# Designing a minibinder against a Barstar family protein

The target is a Barstar family protein from a Clostridiales bacterium.

Target sequence: MNIYLLDGKDMTNRDEAYRVIAREMNLPEWFGNNLDALYDCLSEQSKDTAVIFVNTAIAEENLGEYSEKMLACFRDAAQECGYFFKEKR

Starting minibinder: SIREERTKSGKPLLFMDLTVNGITYDVAMIIVEDEDGKQIALILVNNKFTLEIWLYEYDGIEEKIKTVEEMKKLFLQLTDEIIEFIKKIQQ

Co-folded model of the target and the binder:
């Protein structure tokens, strides 16, 4: 079982948000820091995956509307691939 | 028995199996902090259900949890509450 914890407190800007996601989820070196690349990587996760994203309110404070676009990627990929995604403000 | 793993950033994850009314559940716990530094125990049951426990409000928890051994003690202290949560899932 793969449990990934993402913390919005660590996501002070877009570059840092992608750095945190790439580190915690062990994304490949060719990972592009954009929503399409994010969705592609999230869509490759197994059904044994659980992604927990805490302090999303802080991520929203730092990233604005971009945080909601990122959350949509997590929700959509988890639903498509059949794995668990939990967000907590 | 409590099993230990770590996130990529080194944050401890604890796991145990709990059997309630003949059904065995995989239970995980991780401790996170909110914006004010207050600790929350996030408990994940079978990768489907989460229980959130705000530690600063709980009797018998007067200091921040700092070590894995303290986390193990906490996990055991919370077992009755986790069992009651699982019973609600079973309904």

All structures here are computed, and every effect comes from comparing predicted interfaces rather than from measurement.

## Trial 1: L13K + D26Q + E35D + K48E

The binder's Leu13 packs on target Ile3, and Glu35 lies against target Ile58, near the like-charged Glu61. Binder Asp26 and Lys48 graze target Met1 and Phe84, respectively.

The variant underperforms badly in silico, with no reliable pose. Putting lysine's charge against hydrophobic Ile3 is one plausible cause. The starting design remains the parent.

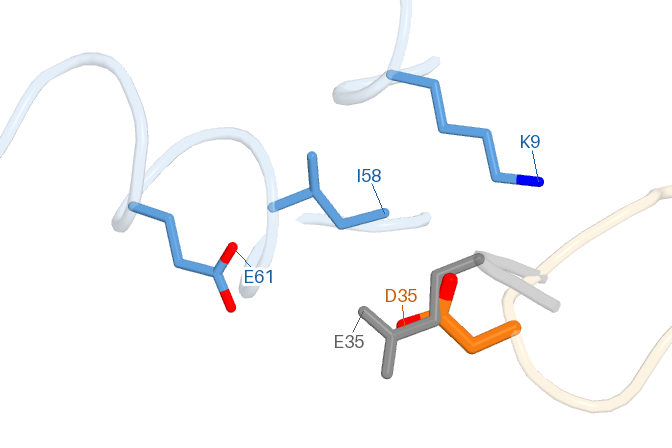
E35D near target Lys9, Ile58 and Glu61, with the old side chain gray, the new one orange and target residues blue. Dashes in these pictures mark polar contacts in a single prediction; a bond that most other predictions lack is treated as absent in the text.

## Trial 2: E33D + I43V + L55D

The backbone of binder Glu33 hydrogen-bonds to target Lys9 and Asn55, while binder Ile43 and Leu55 have no consistent partner.

The set is predicted to diminish binding sharply, and the complex cannot be placed with confidence. All three positions lie in strands, where aspartate is generally unfavorable, so the binder's sheet may suffer.

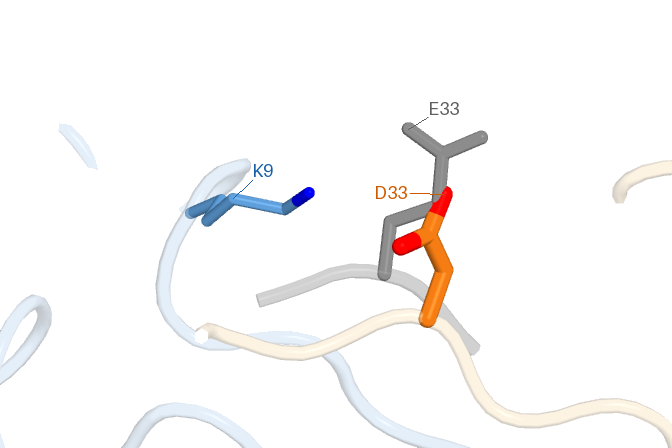
E33D beside target Lys9.

## Trial 3: K8R + V32I + E33P + L55S

Binder Lys8 rests on target Arg23 and Glu24, and Val32 on target Leu5. Binder Glu33 has its backbone bonds to target Lys9 and Asn55, and Leu55 has no stable contact.

The modelled interface improves, and this becomes the parent. Arg8 hydrogen-bonds to the target's Arg23 backbone and packs on its Glu24 and Asn26. Ile32 and Pro33 both settle on target Val54, while Ser55 finds no partner. Binder Leu42 gains target Ile52 and Lys86, and binder Glu35 moves from near target Glu61 to Arg89. Added hydrophobic packing and less repulsion could both help, though no substitution is isolated.

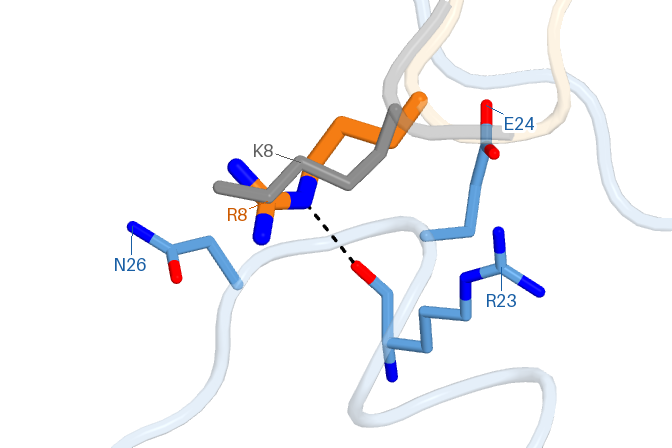
K8R with target Arg23, Glu24 and Asn26.

## Trial 4: L13F + D26I

In the parent, Leu13 packs on target Ile3 and Asp26 on target Met1.

This pair outperforms the parent in silico and is carried forward. Phe13 keeps the Ile3 contact, and Ile26 only brushes Met1. Binder Leu44 picks up both target residues and Asn46 gains Met1, although binder Asn47 loses contacts. A larger nonpolar side chain and one fewer charge probably suit this greasy patch.

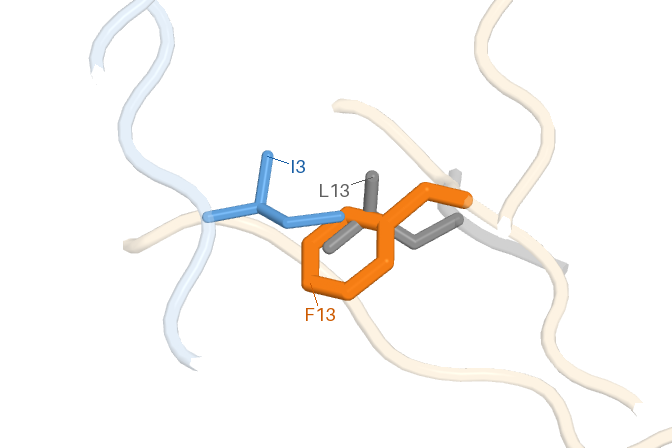
L13F next to target Ile3.

## Trial 5: R8K + A28G + L42E

Binder Arg8 bonds to the target's Arg23 backbone, Ala28 lightly touches target Met1 and Ile3, and Leu42 packs on target Ile52 and Lys86.

Predicted binding falls steeply. Lys8 keeps target Glu24 and Asn26 but lacks the hydrogen bond, and Glu42 gives up Ile52 while forming a salt bridge with Lys86. Gly28 loses its contacts, and binder Leu44, Asn46 and Ile53 all lose Met1. Glycine may loosen the strand and leave a gap beside that methionine.

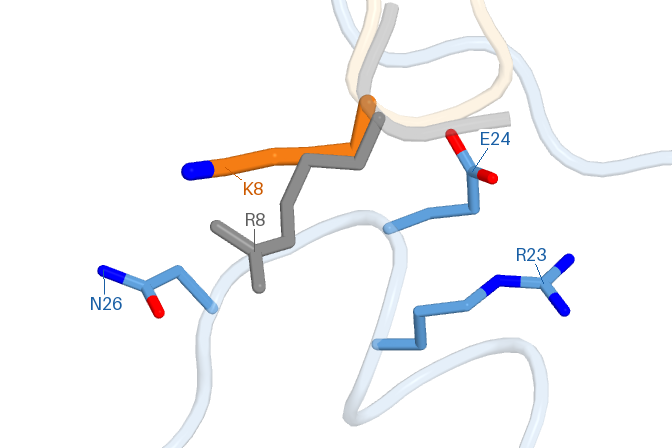
R8K facing target Arg23, Glu24 and Asn26.

## Trial 6: I26L + I32K

The parent's Ile26 just reaches target Met1, and its Ile32 sits on target Val54.

The modelled interface deteriorates severely, leaving no dependable pose. I26L is conservative, so the likelier culprit is Lys32, which brings positive charge to a hydrophobic spot near target Lys86 and Lys88.

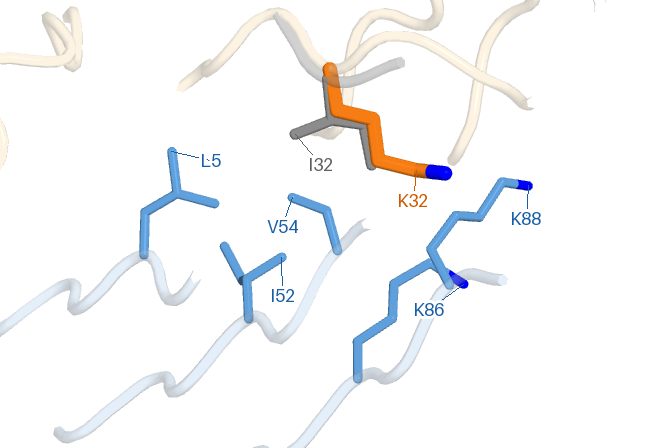
I32K, laid onto the parent's pose, with target Leu5, Ile52, Val54, Lys86 and Lys88.

## Trial 7: I26M + L42W + L44F + E57Q

Binder Ile26 skims target Met1, Leu42 touches target Ile52 and Lys86, and Leu44 covers target Met1, Ile3 and Phe84. Binder Glu57 forms salt bridges with target Lys86 and Lys88.

The result is a large loss in predicted binding, and the pose moves. Met26 packs on Met1 and Trp42 adds Lys88, but Phe44 exchanges Met1 and Ile3 for Ile52, and Gln57 loses both lysines. The rings may crowd the interface just as its charge pairing weakens.

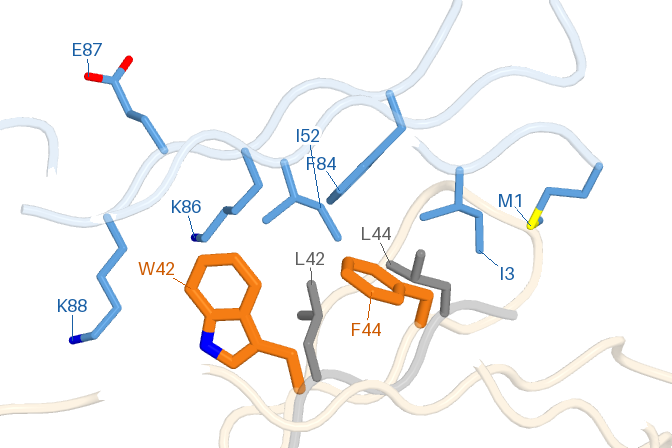
L44F and L42W among target Met1, Ile3, Ile52, Phe84, Lys86 and Lys88.

## Trial 8: R8Q + I32V + P33M

Binder Arg8 holds the target's Arg23 backbone, while Ile32 and Pro33 share target Val54.

In silico, the variant falls far short of the parent. Gln8 hydrogen-bonds to target Asn26, and Val32 touches target Leu5 and Val54. The binder shifts, with Met33 making backbone bonds to target Lys9 and Asn55 and binder Glu35 returning near target Glu61. This resembles the starting arrangement, suggesting that proline helps hold the more favorable one.

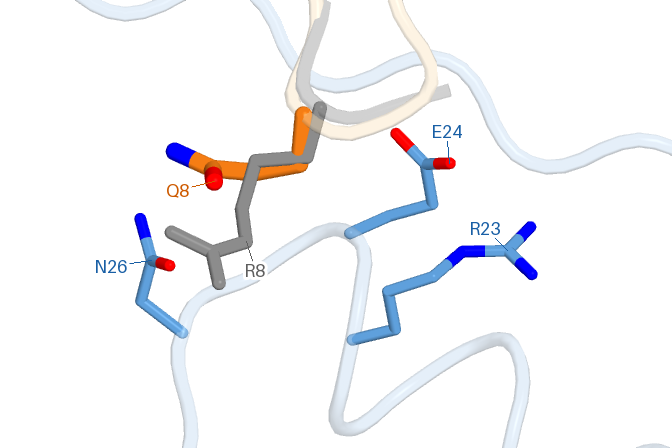
R8Q alongside target Arg23, Glu24 and Asn26.

## Trial 9: R8P + A28H + P33T + L42F

The parent's Arg8 contacts target Arg23, Glu24 and Asn26, and Ala28 grazes target Met1 and Ile3. Its Pro33 meets target Val54, and Leu42 meets target Ile52 and Lys86.

These substitutions are predicted to diminish binding greatly. In an altered pose, Pro8 packs on target Tyr4 and Glu24, His28 on Ile3, and Phe42 on Ile52 alone. Thr33 restores the starting backbone bonds, and binder Ser9 loses its backbone bond to Glu24. Proline at 8 may distort the loop, compounding its removal from 33.

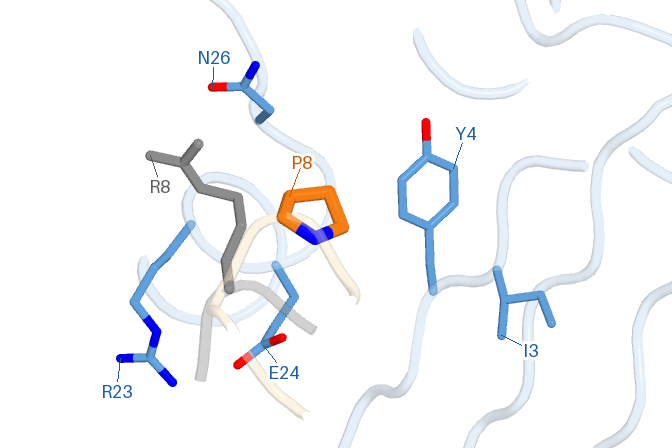
R8P with target Ile3, Tyr4, Arg23, Glu24 and Asn26.

## Trial 10: P33Y + D34W + E57W

Binder Pro33 packs on target Val54. Binder Asp34 pairs with target Lys88, and Glu57 with both Lys86 and Lys88.

The modelled interface becomes much poorer. Tyr33 trades Val54 for a backbone bond to target Lys9, and both tryptophans lie against Lys88. Packing on a lysine probably cannot replace the lost salt bridges.

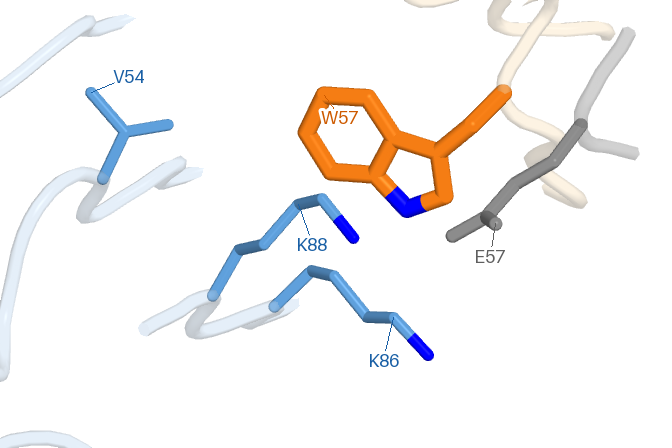
E57W near target Val54, Lys86 and Lys88.

## Trial 11: F13M + L42M + L44K

Binder Phe13 contacts target Ile3, Leu42 contacts target Ile52 and Lys86, and Leu44 spans target Met1, Ile3 and Phe84.

No credible pose emerges, and the variant underperforms heavily in silico. The methionines preserve nonpolar character, so suspicion falls mainly on Lys44, whose charge would land amid hydrophobic target residues.

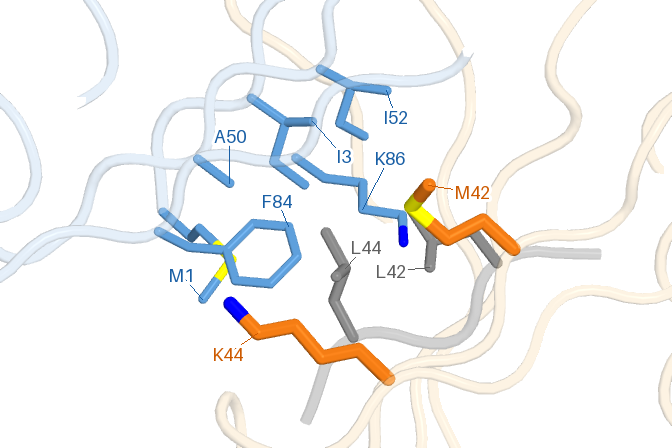
L44K and L42M with target Met1, Ile3, Ala50, Ile52, Phe84 and Lys86.

## Trial 12: F13I + P33D

The parent's Phe13 rests on target Ile3 and its Pro33 on target Val54.

Modelled binding drops drastically, without a trustworthy pose. Isoleucine offers less surface than phenylalanine, and aspartate is a poor partner for valine, so either could contribute.

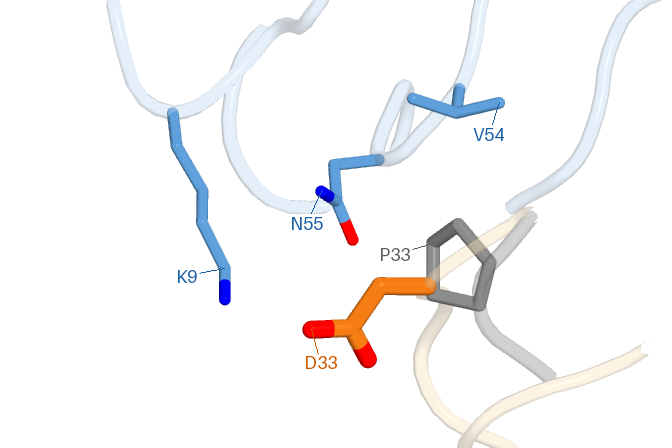
P33D, overlaid on the parent's pose, with target Lys9, Val54 and Asn55.

## Trial 13: S9Y + F15L

Binder Ser9 hydrogen-bonds to target Glu24 through both backbone and side chain. Binder Phe15 packs on target Met1 and Ile3.

The modelled interface deteriorates markedly. Tyr9 gains target Val20 and Arg23 but keeps only the backbone bond. Leu15 scarcely reaches Met1, and binder Leu44 loses Met1 and Ile3. The new packing apparently cannot offset a missing hydrogen bond and thinner hydrophobic cover.

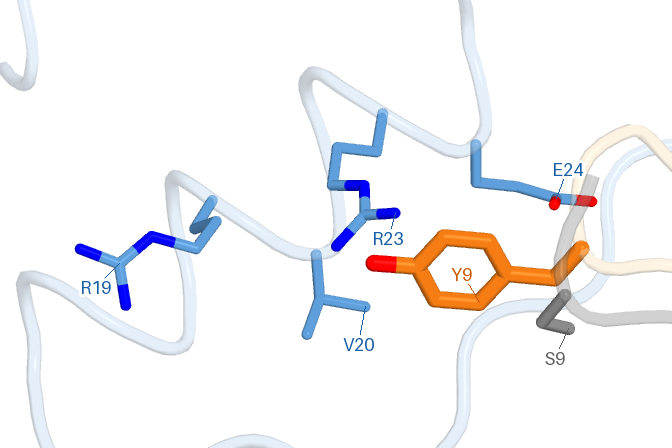
S9Y beside target Arg19, Val20, Arg23 and Glu24.

## Trial 14: I26S + P33D + L44F

Binder Ile26 brushes target Met1, Pro33 touches target Val54, and Leu44 lies on target Met1, Ile3 and Phe84.

The computed result is far worse, with the binder displaced. Asp33 forms a salt bridge with target Lys9 and a backbone bond to target Asn55, but Ser26 and Phe44 have no lasting contacts. The new ion pair seems a poor trade for the lost packing.

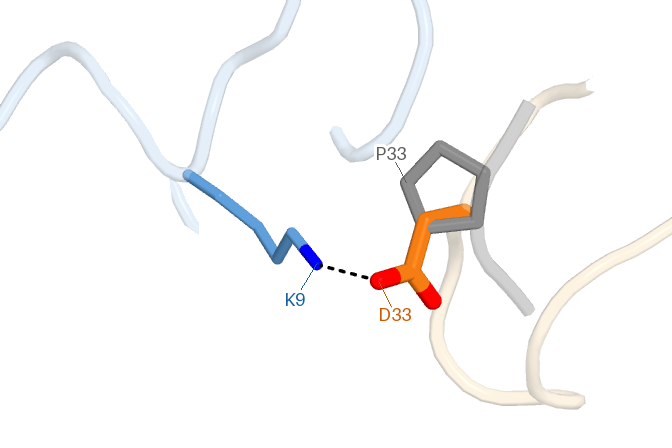
P33D near target Lys9, with the parent laid onto the new pose.

## Trial 15: R8Q + L42E + E81K

Binder Arg8 bonds to the target's Arg23 backbone, and Leu42 packs on target Ile52 and Lys86. Binder Glu81, in a helix, has no regular target contact.

This combination is predicted to diminish binding substantially. Gln8 again bonds to target Asn26, Glu42 pairs with target Lys86 and Lys88, and Lys81 gains no partner. The pose shifts, taking binder Lys11 and Ile30 off target Leu5 and Leu44 off target Met1. Those losses may matter, but the contacts do not reveal which substitution drives them.

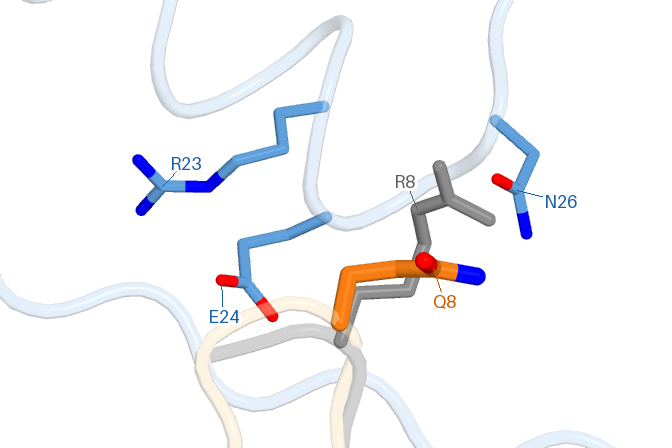
R8Q with target Arg23, Glu24 and Asn26.

## Trial 16: R8K + L42E + N46M

The parent's Arg8 contacts target Arg23, Glu24 and Asn26, its Leu42 contacts target Ile52 and Lys86, and its Asn46 touches target Met1.

The variant outperforms the parent in silico and is kept. Lys8 packs on the same residues, Glu42 forms a salt bridge with Lys86, and Met46 contacts Met1 and target Asp48. Binder Ile26 and Ala28 also close in on Met1. Trial 5 shares R8K + L42E, so the contrast comes from gaining Met46, retaining Ala28, or both. Fuller packing around Met1 is a likely explanation.

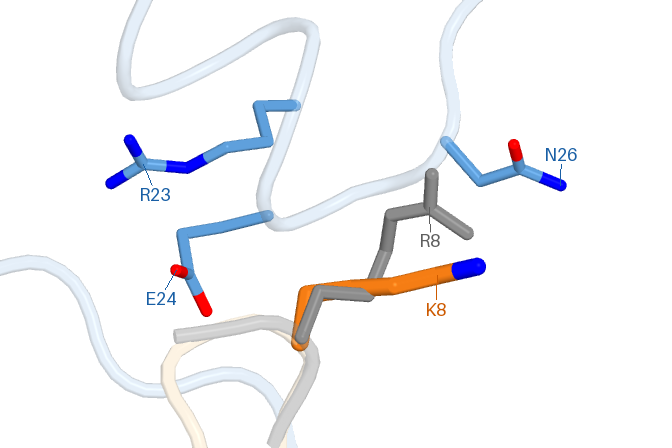
R8K against target Arg23, Glu24 and Asn26.

## What the predictions favor

The best design overall comes from trial 16, with a confidently modelled interface and far better predicted binding than the start. It carries L13F + D26I + V32I + E33P + L42E + N46M + L55S, with position 8 back to lysine.

Final sequence: SIREERTKSGKPFLFMDLTVNGITYIVAMIIIPDEDGKQIAEILVMNKFTLEIWSYEYDGIEEKIKTVEEMKKLFLQLTDEIIEFIKKIQQ

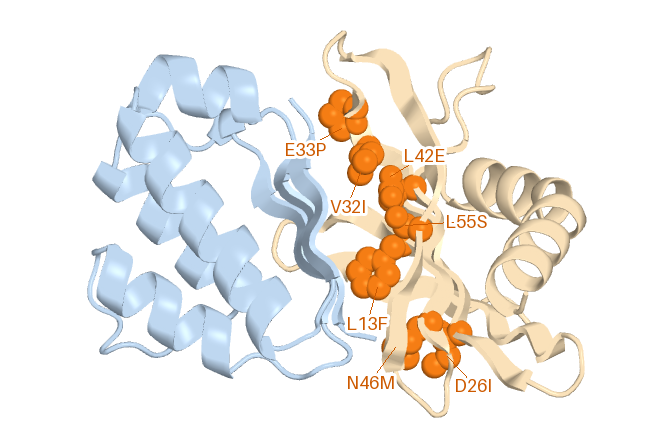
The final complex, with the target pale blue, the binder pale orange and side chains that differ from the start as orange spheres.

Because substitutions come in groups, individual preferences are inferences. The predictions chiefly favor nonpolar cover for the target's Met1, Ile3, Leu5 and Phe84, supplied by binder Phe13, Phe15, Ile26, Ala28, Ile30, Leu44, Met46 and Ile53. Target Val54 is well served by binder Ile32 and Pro33, and every variant replacing that proline fares much worse.

Around this core, target Lys86 and Lys88 favor acidic partners: binder Glu57 and, in the final context, Glu42. Target Glu24 suits the small hydrogen-bonding Ser9 of the binder, with lysine or arginine at position 8.

The predictions argue against lysine at binder positions 13, 32 and 44, phenylalanine at 44, shrinking Phe15 or Ala28, and removing the charge at 57. Above all, avoid gaining a peripheral contact at the expense of the hydrophobic core.